# Fitting a nanobody to a fungal membrane protein

A leucine closes the target's chain, at the end of a tail that forms the binding site together with nearby helices and a short loop. The target is a Ustilaginales member of the membrane-associated proteins in eicosanoid and glutathione metabolism, possibly a single domain, and the binder is a nanobody. Every structure and binding effect here is computed rather than measured.

Target sequence: MSSITERAASFISRVNPLKDPGFAQNAERALHYNYGPVSILAAFAGSHLLLQHRLPMLFYGLDNNVYPRDDLRVNGEKHVASGKITPAQLRRLKRWEAAHYNAVGNLPIFIGAILSLQLAGASNRLINRVAGVYLSARAAFGVLYIAVEDPTLAWARTIAWWTGNITCIYGLVQAAKQLNHGVAAGTTAL

Starting nanobody: EVQLVESGGGLVQTGDSLRLSCAASGSLDDYNATAWFRQAPGKQRELVARVTANGGATYADFAKVRFTISRDTAKQTVYLQMSSLRPEDTAVYYCAVNDELGAYWGQGTQVTVSS

Backbone model:
Amino acid sequence: MSSITERAASFISRVNPLKDPGFAQNAERALHYNYGPVSILAAFAGSHLLLQHRLPMLFYGLDNNVYPRDDLRVNGEKHVASGKITPAQLRRLKRWEAAHYNAVGNLPIFIGAILSLQLAGASNRLINRVAGVYLSARAAFGVLYIAVEDPTLAWARTIAWWTGNITCIYGLVQAAKQLNHGVAAGTTAL
Amino acid sequence: EVQLVESGGGLVQTGDSLRLSCAASGSLDDYNATAWFRQAPGKQRELVARVTANGGATYADFAKVRFTISRDTAKQTVYLQMSSLRPEDTAVYYCAVNDELGAYWGQGTQVTVSS
């Protein structure tokens, strides 16, 4: 009786990863893992790959591999006049290009914040929060920048931009505090 | 909400070694630093040793040679290895962790070093 019950419980543990105590411990540990470097990779992928404005231009057959920066700046109105794209499509492509360059230009402060937190030995929770808030804010910023022409919603884009950058500034301040936390004789607080 | 339980204190003689343990109820990776402090009777609490989340350790001047702080992240435990103990090391030893919201303290363990 008890032997059968013990064998059934052991079998269930072996076939259901959520019932395996070692799996549960490893999953719990993974939630507290340091995602700083992966978040930098995600920010790079978002800015350089997903927001790459040449992708939509290839879809419309407008890409010029020799002088790609000139495709919209120099030839955009010609493409409208020829009927390849509408004026609305041109305006969206220009916003996409702007979002791409903005994302690339914003990357250094994020890299600096994450690396400074790592160097200072900040907690994985703090690193992960800075990374998560930044990546979420940049995703919102990118979507708002490309999709929205309404001047009222432009303030939402500005808020998203500042959310991401204030988070990086906060991360840098915390890193500075951690790096400069003294261990002088008589230190009474942690 | 983290709970810190110190252990390993006791009465020892001058020159002896002792290892203090601090068991944490949660992940130590969620805190910026884990530290040992001590408070001798009639004195202010003072830092003994501090280890950051990435394993960097710093020590008070009196502890640099004789004490070693370490973490075991598998057991969620922080240790203070004390050697060459002296009567002036007699104190209550506290384990603490901090995050951006504040510091969290254990109840302490008594270490008494006799002549």

Numbering runs sequentially along each chain, not by an antibody scheme. Each mutant is built on the current lead, initially the starting nanobody, and compared with it.

## 1. Binder positions 32 and 96

True or false: changing asparagine 32 to histidine and alanine 96 to glutamine weakens predicted binding. True, and severely: the mutant cannot be placed reliably on the target.

In the lead, Asn32 of CDR1 hydrogen-bonds to target Ser123 and, through its backbone, to target Gln178. Ala96 in CDR3 only grazes the target's terminal Leu190. Both replacements add bulk and may crowd the interface, but neither is tested alone.

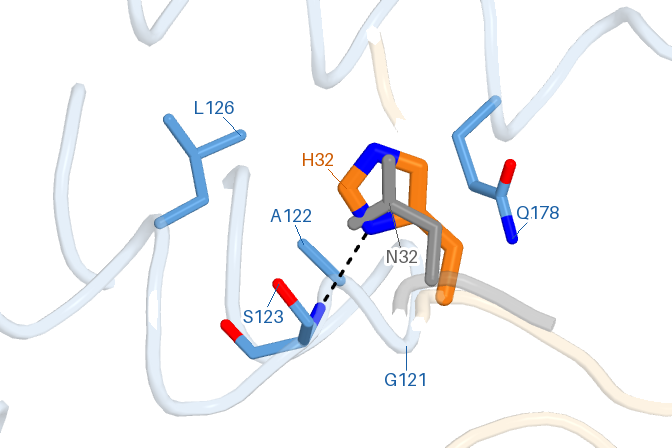
Asparagine 32 to histidine near target Ser123 and Gln178, with the old side chain gray, the new one orange and target residues blue. Only one of the repeated predictions is pictured each time, with dashes for its possible hydrogen bonds; the text goes by what most predictions agree on, which may be fewer bonds.

## 2. Binder position 53

How does alanine 53 to asparagine affect recognition of the target? Recognition is predicted to improve.

Ala53 in CDR2 offers only a backbone hydrogen bond to target Gly121. Asn53 keeps it, lies against target Ala122 and Ser123, and hydrogen-bonds to Asn124 and the Ala122 backbone. Binder Asn54 also gains a bond to the backbone of target Leu119. An amide can both donate and accept hydrogen bonds, which probably suits this loop's exposed polar groups. The mutant becomes the lead.

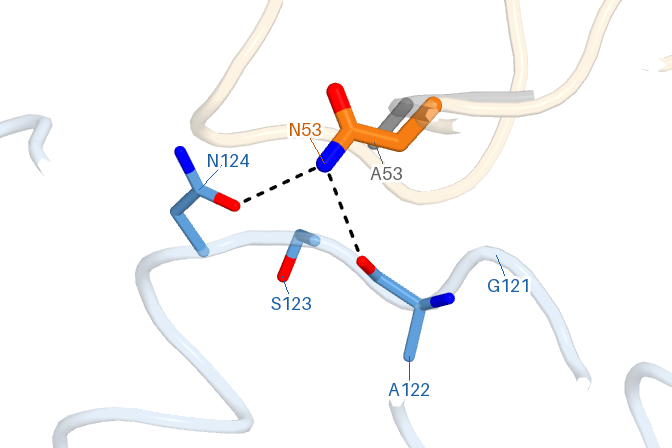
Alanine 53 to asparagine beside target Gly121, Ala122, Ser123 and Asn124.

## 3. Binder positions 27 and 30

Does serine 27 to isoleucine, with aspartate 30 to proline, strengthen, weaken or preserve binding? It weakens it greatly, by this estimate, leaving no dependable model of the complex.

In the lead, Ser27 rests against target His32, while Asp30 hydrogen-bonds to that histidine and touches target Arg125. Proline cannot supply the side-chain bond and may distort CDR1, though isoleucine could share the blame.

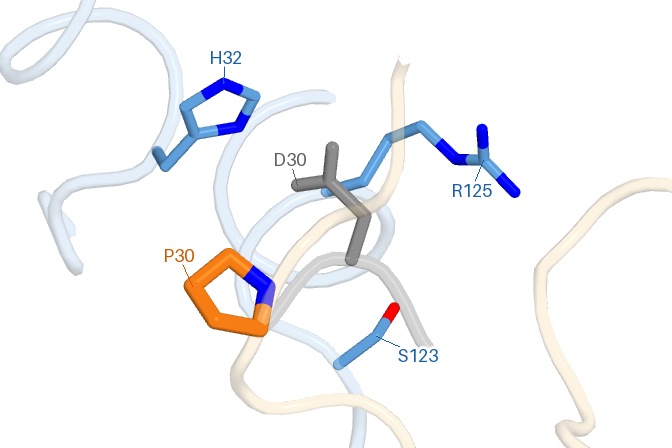
Aspartate 30 to proline, overlaid on the earlier design's pose, near target His32 and Arg125.

## 4. Binder positions 30 and 98

True or false: the mutant with aspartate 30 to histidine and asparagine 98 to tryptophan is expected to bind less tightly. True, by a wide margin, and its placement is uncertain.

Histidine removes a negative charge beside target Arg125. In CDR3, tryptophan substitutes a large ring system for the amide that hydrogen-bonds to the backbone of target Leu190. Either could explain the loss.

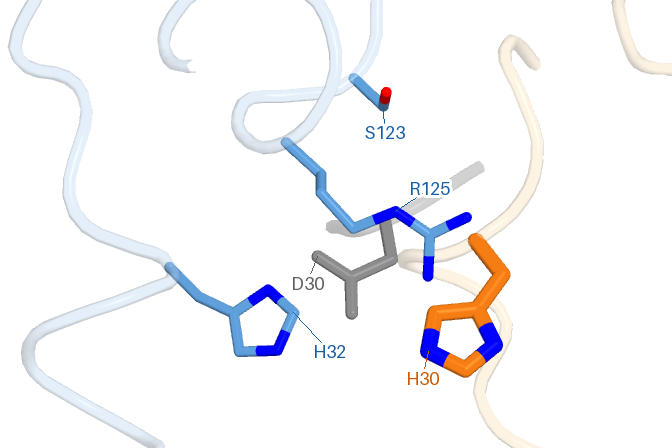
Aspartate 30 to histidine near target His32, Ser123 and Arg125.

## 5. Binder positions 27, 32, 35 and 96

What happens to recognition with serine 27 to histidine, asparagine 32 to methionine, alanine 35 to valine and alanine 96 to phenylalanine? It suffers in the prediction.

His27 still touches target His32. Met32 spreads across target Ala122, Ser123 and Leu126 but loses the hydrogen bond to the Ser123 backbone. Val35 and Phe96 both press on target Leu190, while binder Leu47 loses its backbone pairing with target Thr187 and binder Asn98 its bond to Leu190. Added bulk may displace the tail, trading hydrogen bonds for nonpolar contact.

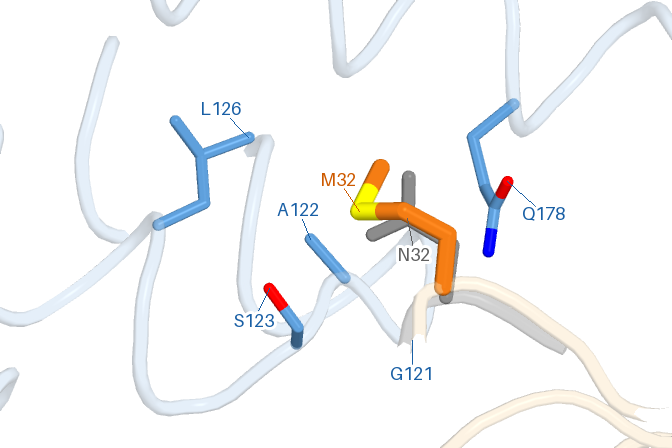
Asparagine 32 to methionine among target Ala122, Ser123, Leu126 and Gln178.

## 6. Binder position 100

What is the best estimate for glutamate 100 to aspartate: stronger, weaker or preserved binding? Preserved, so the current lead stays.

Glu100 in CDR3 lies against target Leu126. The shorter Asp100 keeps that contact, forms a salt bridge with target Arg129, hydrogen-bonds to Tyr170 and touches Gln174. These contacts do not explain the flat result, although stripping water from charged groups can offset the benefit of pairing them.

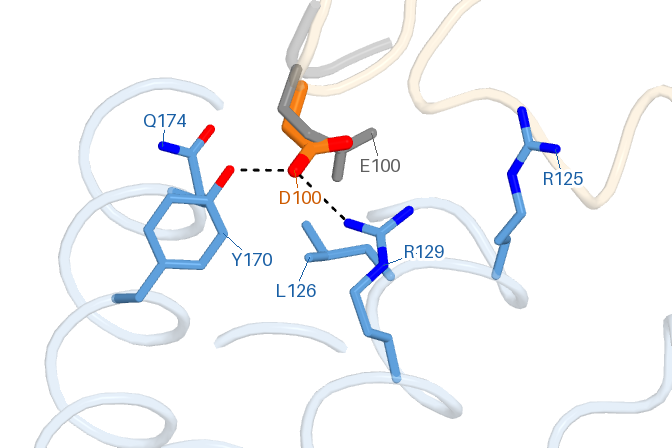
Glutamate 100 to aspartate near target Leu126, Arg129, Tyr170 and Gln174.

## 7. Binder positions 27, 30, 31 and 97

True or false: serine 27 to aspartate, aspartate 30 to tryptophan, tyrosine 31 to arginine and valine 97 to asparagine together tighten predicted binding. False; it is much weaker, with no trustworthy bound arrangement.

Tryptophan removes the acid that engages target His32 and Arg125. Tyr31 only brushes target Ser123 and Arg125, but an arginine there might repel the latter. Val97 has little contact with target Leu190 to lose. The individual effects cannot be separated.

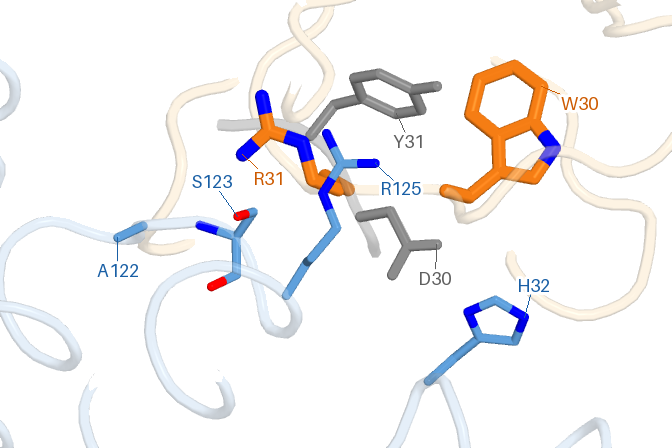
Tyrosine 31 to arginine and aspartate 30 to tryptophan, overlaid on the earlier pose, near target His32, Ser123 and Arg125.

## 8. Binder positions 29 and 100

How is recognition affected by aspartate 29 to threonine together with glutamate 100 to aspartate? Modelled recognition improves.

Thr29 in CDR1 keeps the backbone pairing with target Asn124 and adds a hydrogen bond to the backbone of target His32. Asp100 again engages target Arg129 and Tyr170, while binder Asp99 loses its salt bridge to target Arg125. Since Asp100 alone changes little, the gain probably comes from threonine or from the combination. Both replacements are carried forward.

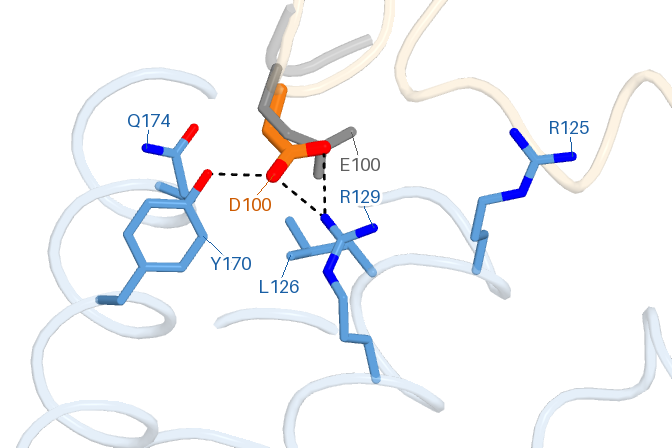
Glutamate 100 to aspartate with target Arg125, Arg129 and Tyr170.

## 9. Binder positions 29 and 53

Is binding strengthened, weakened or preserved by threonine 29 to aspartate and asparagine 53 to glycine? Weakened, according to the calculation.

Asp29 and Gly53 keep only their backbone pairings, with target Asn124 and Gly121 respectively. The bond to target His32 disappears, as does Asn53's hold on target Ala122 through Asn124. Binder Asn32 regains a bond to target Ser123, apparently too little to compensate.

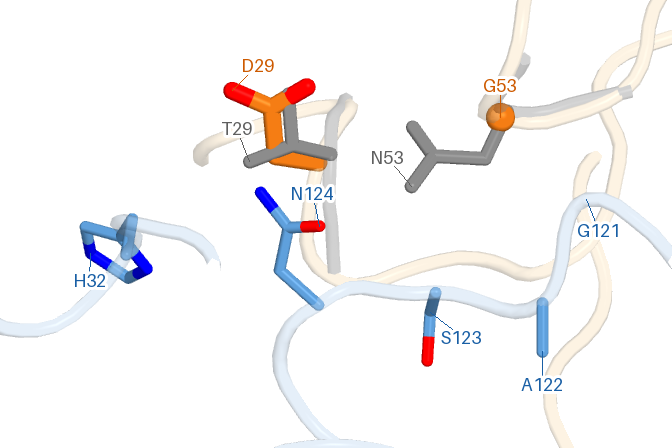
Threonine 29 to aspartate and asparagine 53 to glycine near target His32 and Gly121 through Asn124.

## 10. Binder positions 53 and 54

True or false: asparagine 53 to glycine with asparagine 54 to aspartate lowers predicted affinity. True, and sharply; the model finds no convincing way to seat the mutant.

Besides stripping the side chain from position 53, this alters Asn54, which touches target Gly121 and hydrogen-bonds to the backbone of target Leu119. Aspartate cannot donate a side-chain hydrogen bond to a backbone carbonyl, so it may compound the loss.

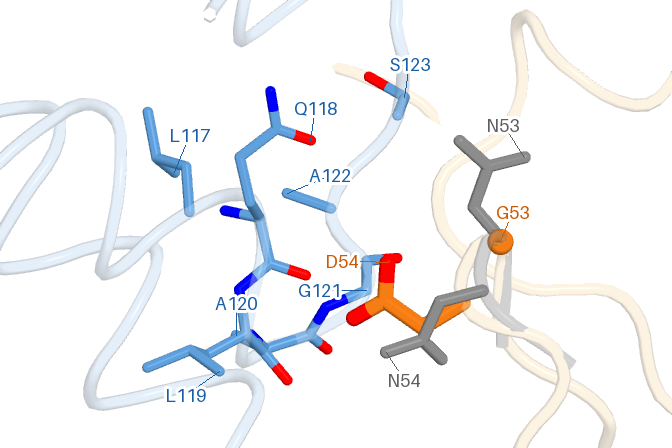
Asparagine 53 to glycine and asparagine 54 to aspartate, overlaid on the earlier pose, beside target Leu117 through Ser123.

## 11. Binder position 32

What does asparagine 32 to aspartate do to recognition? Predicted recognition looks essentially the same, and the lead is unchanged.

Asp32 retains the bonds to target Gln178 and the Ser123 backbone, and adds one to the Ser123 side chain. Elsewhere, binder Arg50 and Asn98 lose interactions with target Leu190. Gains and losses may cancel, and a small hydrogen-bond acceptor seems sufficient here, charged or not.

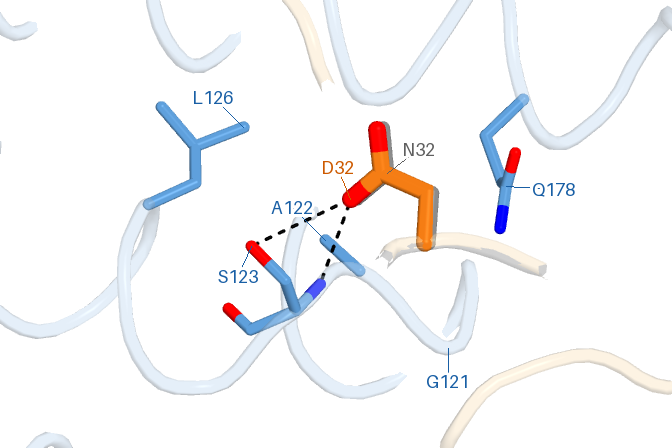
Asparagine 32 to aspartate near target Ser123 and Gln178.

## 12. Binder positions 29 and 53

Would threonine 29 to aspartate with asparagine 53 to serine strengthen, weaken or preserve binding? The estimate is that it weakens it.

Both positions again keep only their backbone pairings. Serine is polar but seems too short to reproduce asparagine's bonds to target Ala122 and Asn124. Binder Asn54 also loses its bond to target Leu119, and Asp30 its packing against target His32, though binder Asn32 gains a bond to target Ser123.

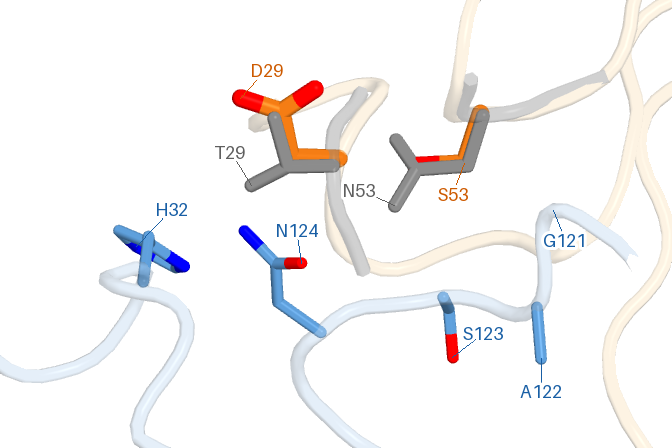
Asparagine 53 to serine and threonine 29 to aspartate near target His32 and Gly121 through Asn124.

## 13. Binder positions 29, 32, 53 and 100

True or false: threonine 29 to glutamate, asparagine 32 to aspartate, asparagine 53 to alanine and aspartate 100 to glutamate give looser modelled binding. True, far looser, and no reliable complex emerges.

Alanine gives up Asn53's side-chain bonds to the target loop, and the other replacements put at risk bonds to target His32, Arg129 and Tyr170. Yet Ala53, Glu100 and Asp32 each appear in designs that dock, so the collapse may reflect the combination.

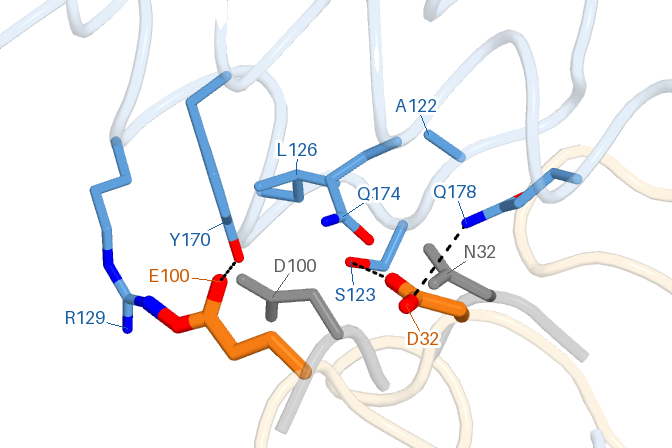
Asparagine 32 to aspartate and aspartate 100 to glutamate near target Ser123, Arg129, Tyr170 and Gln178.

## 14. Binder positions 27, 29, 56 and 101

How does recognition respond to serine 27 to histidine, threonine 29 to glutamate, glycine 56 to arginine and leucine 101 to phenylalanine? It is computed to improve.

His27 and Glu29 both lie against target His32; Glu29 loses threonine's hydrogen bond there but keeps the backbone pairing with target Asn124. Positions 56 and 101 previously make no lasting contact. Now Arg56 in CDR2 hydrogen-bonds to the backbone of target Ala120, and Phe101 in CDR3 rests on target Arg129, as aromatic rings often do with arginine.

Binder Glu46 also reaches target Gly186, and binder Leu47 and Thr58 reach target Val183, while Asp100 leaves target Leu126. A broader footprint plausibly explains the gain, though no single replacement can be credited. All four enter the lead.

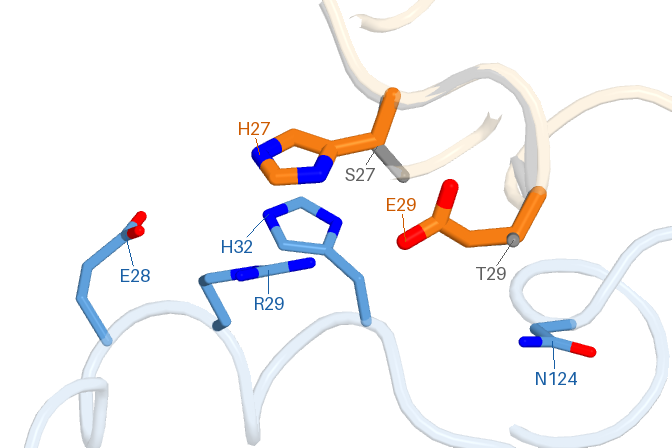
Threonine 29 to glutamate and serine 27 to histidine near target Glu28, Arg29, His32 and Asn124.

## 15. Binder positions 30, 33, 98 and 101

Do aspartate 30 to glycine, alanine 33 to proline, asparagine 98 to histidine and phenylalanine 101 to tyrosine strengthen, weaken or preserve binding? They weaken it drastically, by this estimate, leaving the binder's position unresolved.

Glycine removes the side chain that engages target His32 and Arg125, and histidine may disrupt the bond to target Leu190. Ala33 scarcely meets that leucine, but proline could reshape CDR1. Tyrosine adds a hydroxyl beside target Arg129. Any of these may contribute.

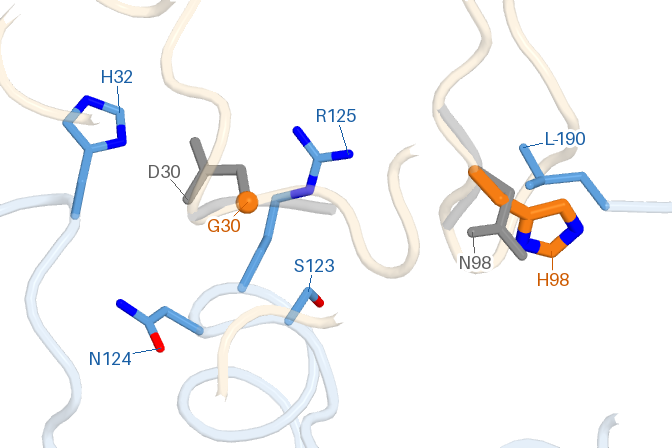
Aspartate 30 to glycine and asparagine 98 to histidine, overlaid on the earlier pose, near target His32, Arg125 and Leu190.

## What the target asks of a binder

Mutant 14 is the best design overall, differing from the start by His27, Glu29, Asn53, Arg56, Asp100 and Phe101. It is predicted to bind far better than the starting nanobody, with moderate confidence in its interface.

Final sequence: EVQLVESGGGLVQTGDSLRLSCAASGHLEDYNATAWFRQAPGKQRELVARVTNNGRATYADFAKVRFTISRDTAKQTVYLQMSSLRPEDTAVYYCAVNDDFGAYWGQGTQVTVSS

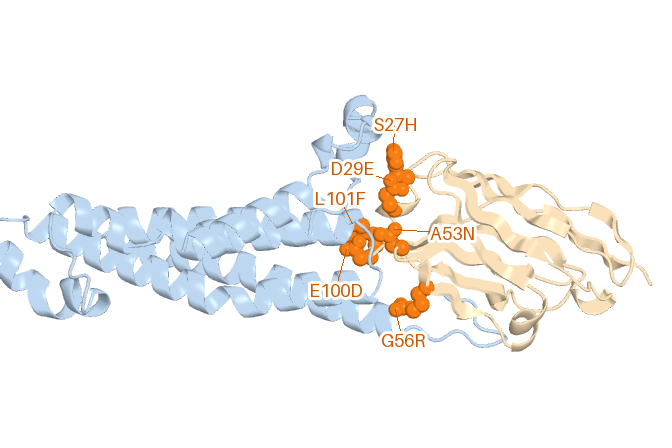
The final complex, with the target pale blue, the binder pale orange and side chains that differ from the start as orange spheres.

The predictions favor small polar side chains facing the target's Gly121 to Asn124 stretch. Asn53 has the clearest support, as the only replacement that helps when tested alone. Binder position 32 accepts asparagine or aspartate, while Asn54 and Arg56 bond to the adjoining target backbone.

Near target His32, the predictions favor keeping Asp30, since every mutant that replaces it fares far worse, although always with other changes. Position 29 pairs through its backbone and carries threonine or glutamate in improved designs. Target Arg129 accommodates the acidic Asp100 and aromatic Phe101, though the salt bridge alone brings no clear gain.

The target's tail is held by framework Phe37 and Leu47, together with Arg50 and Asn98. The predictions argue against crowding target Leu190 with larger side chains, putting bulky residues at binder position 32, or shrinking Asn53, with the caution that most of these warnings come from combined replacements.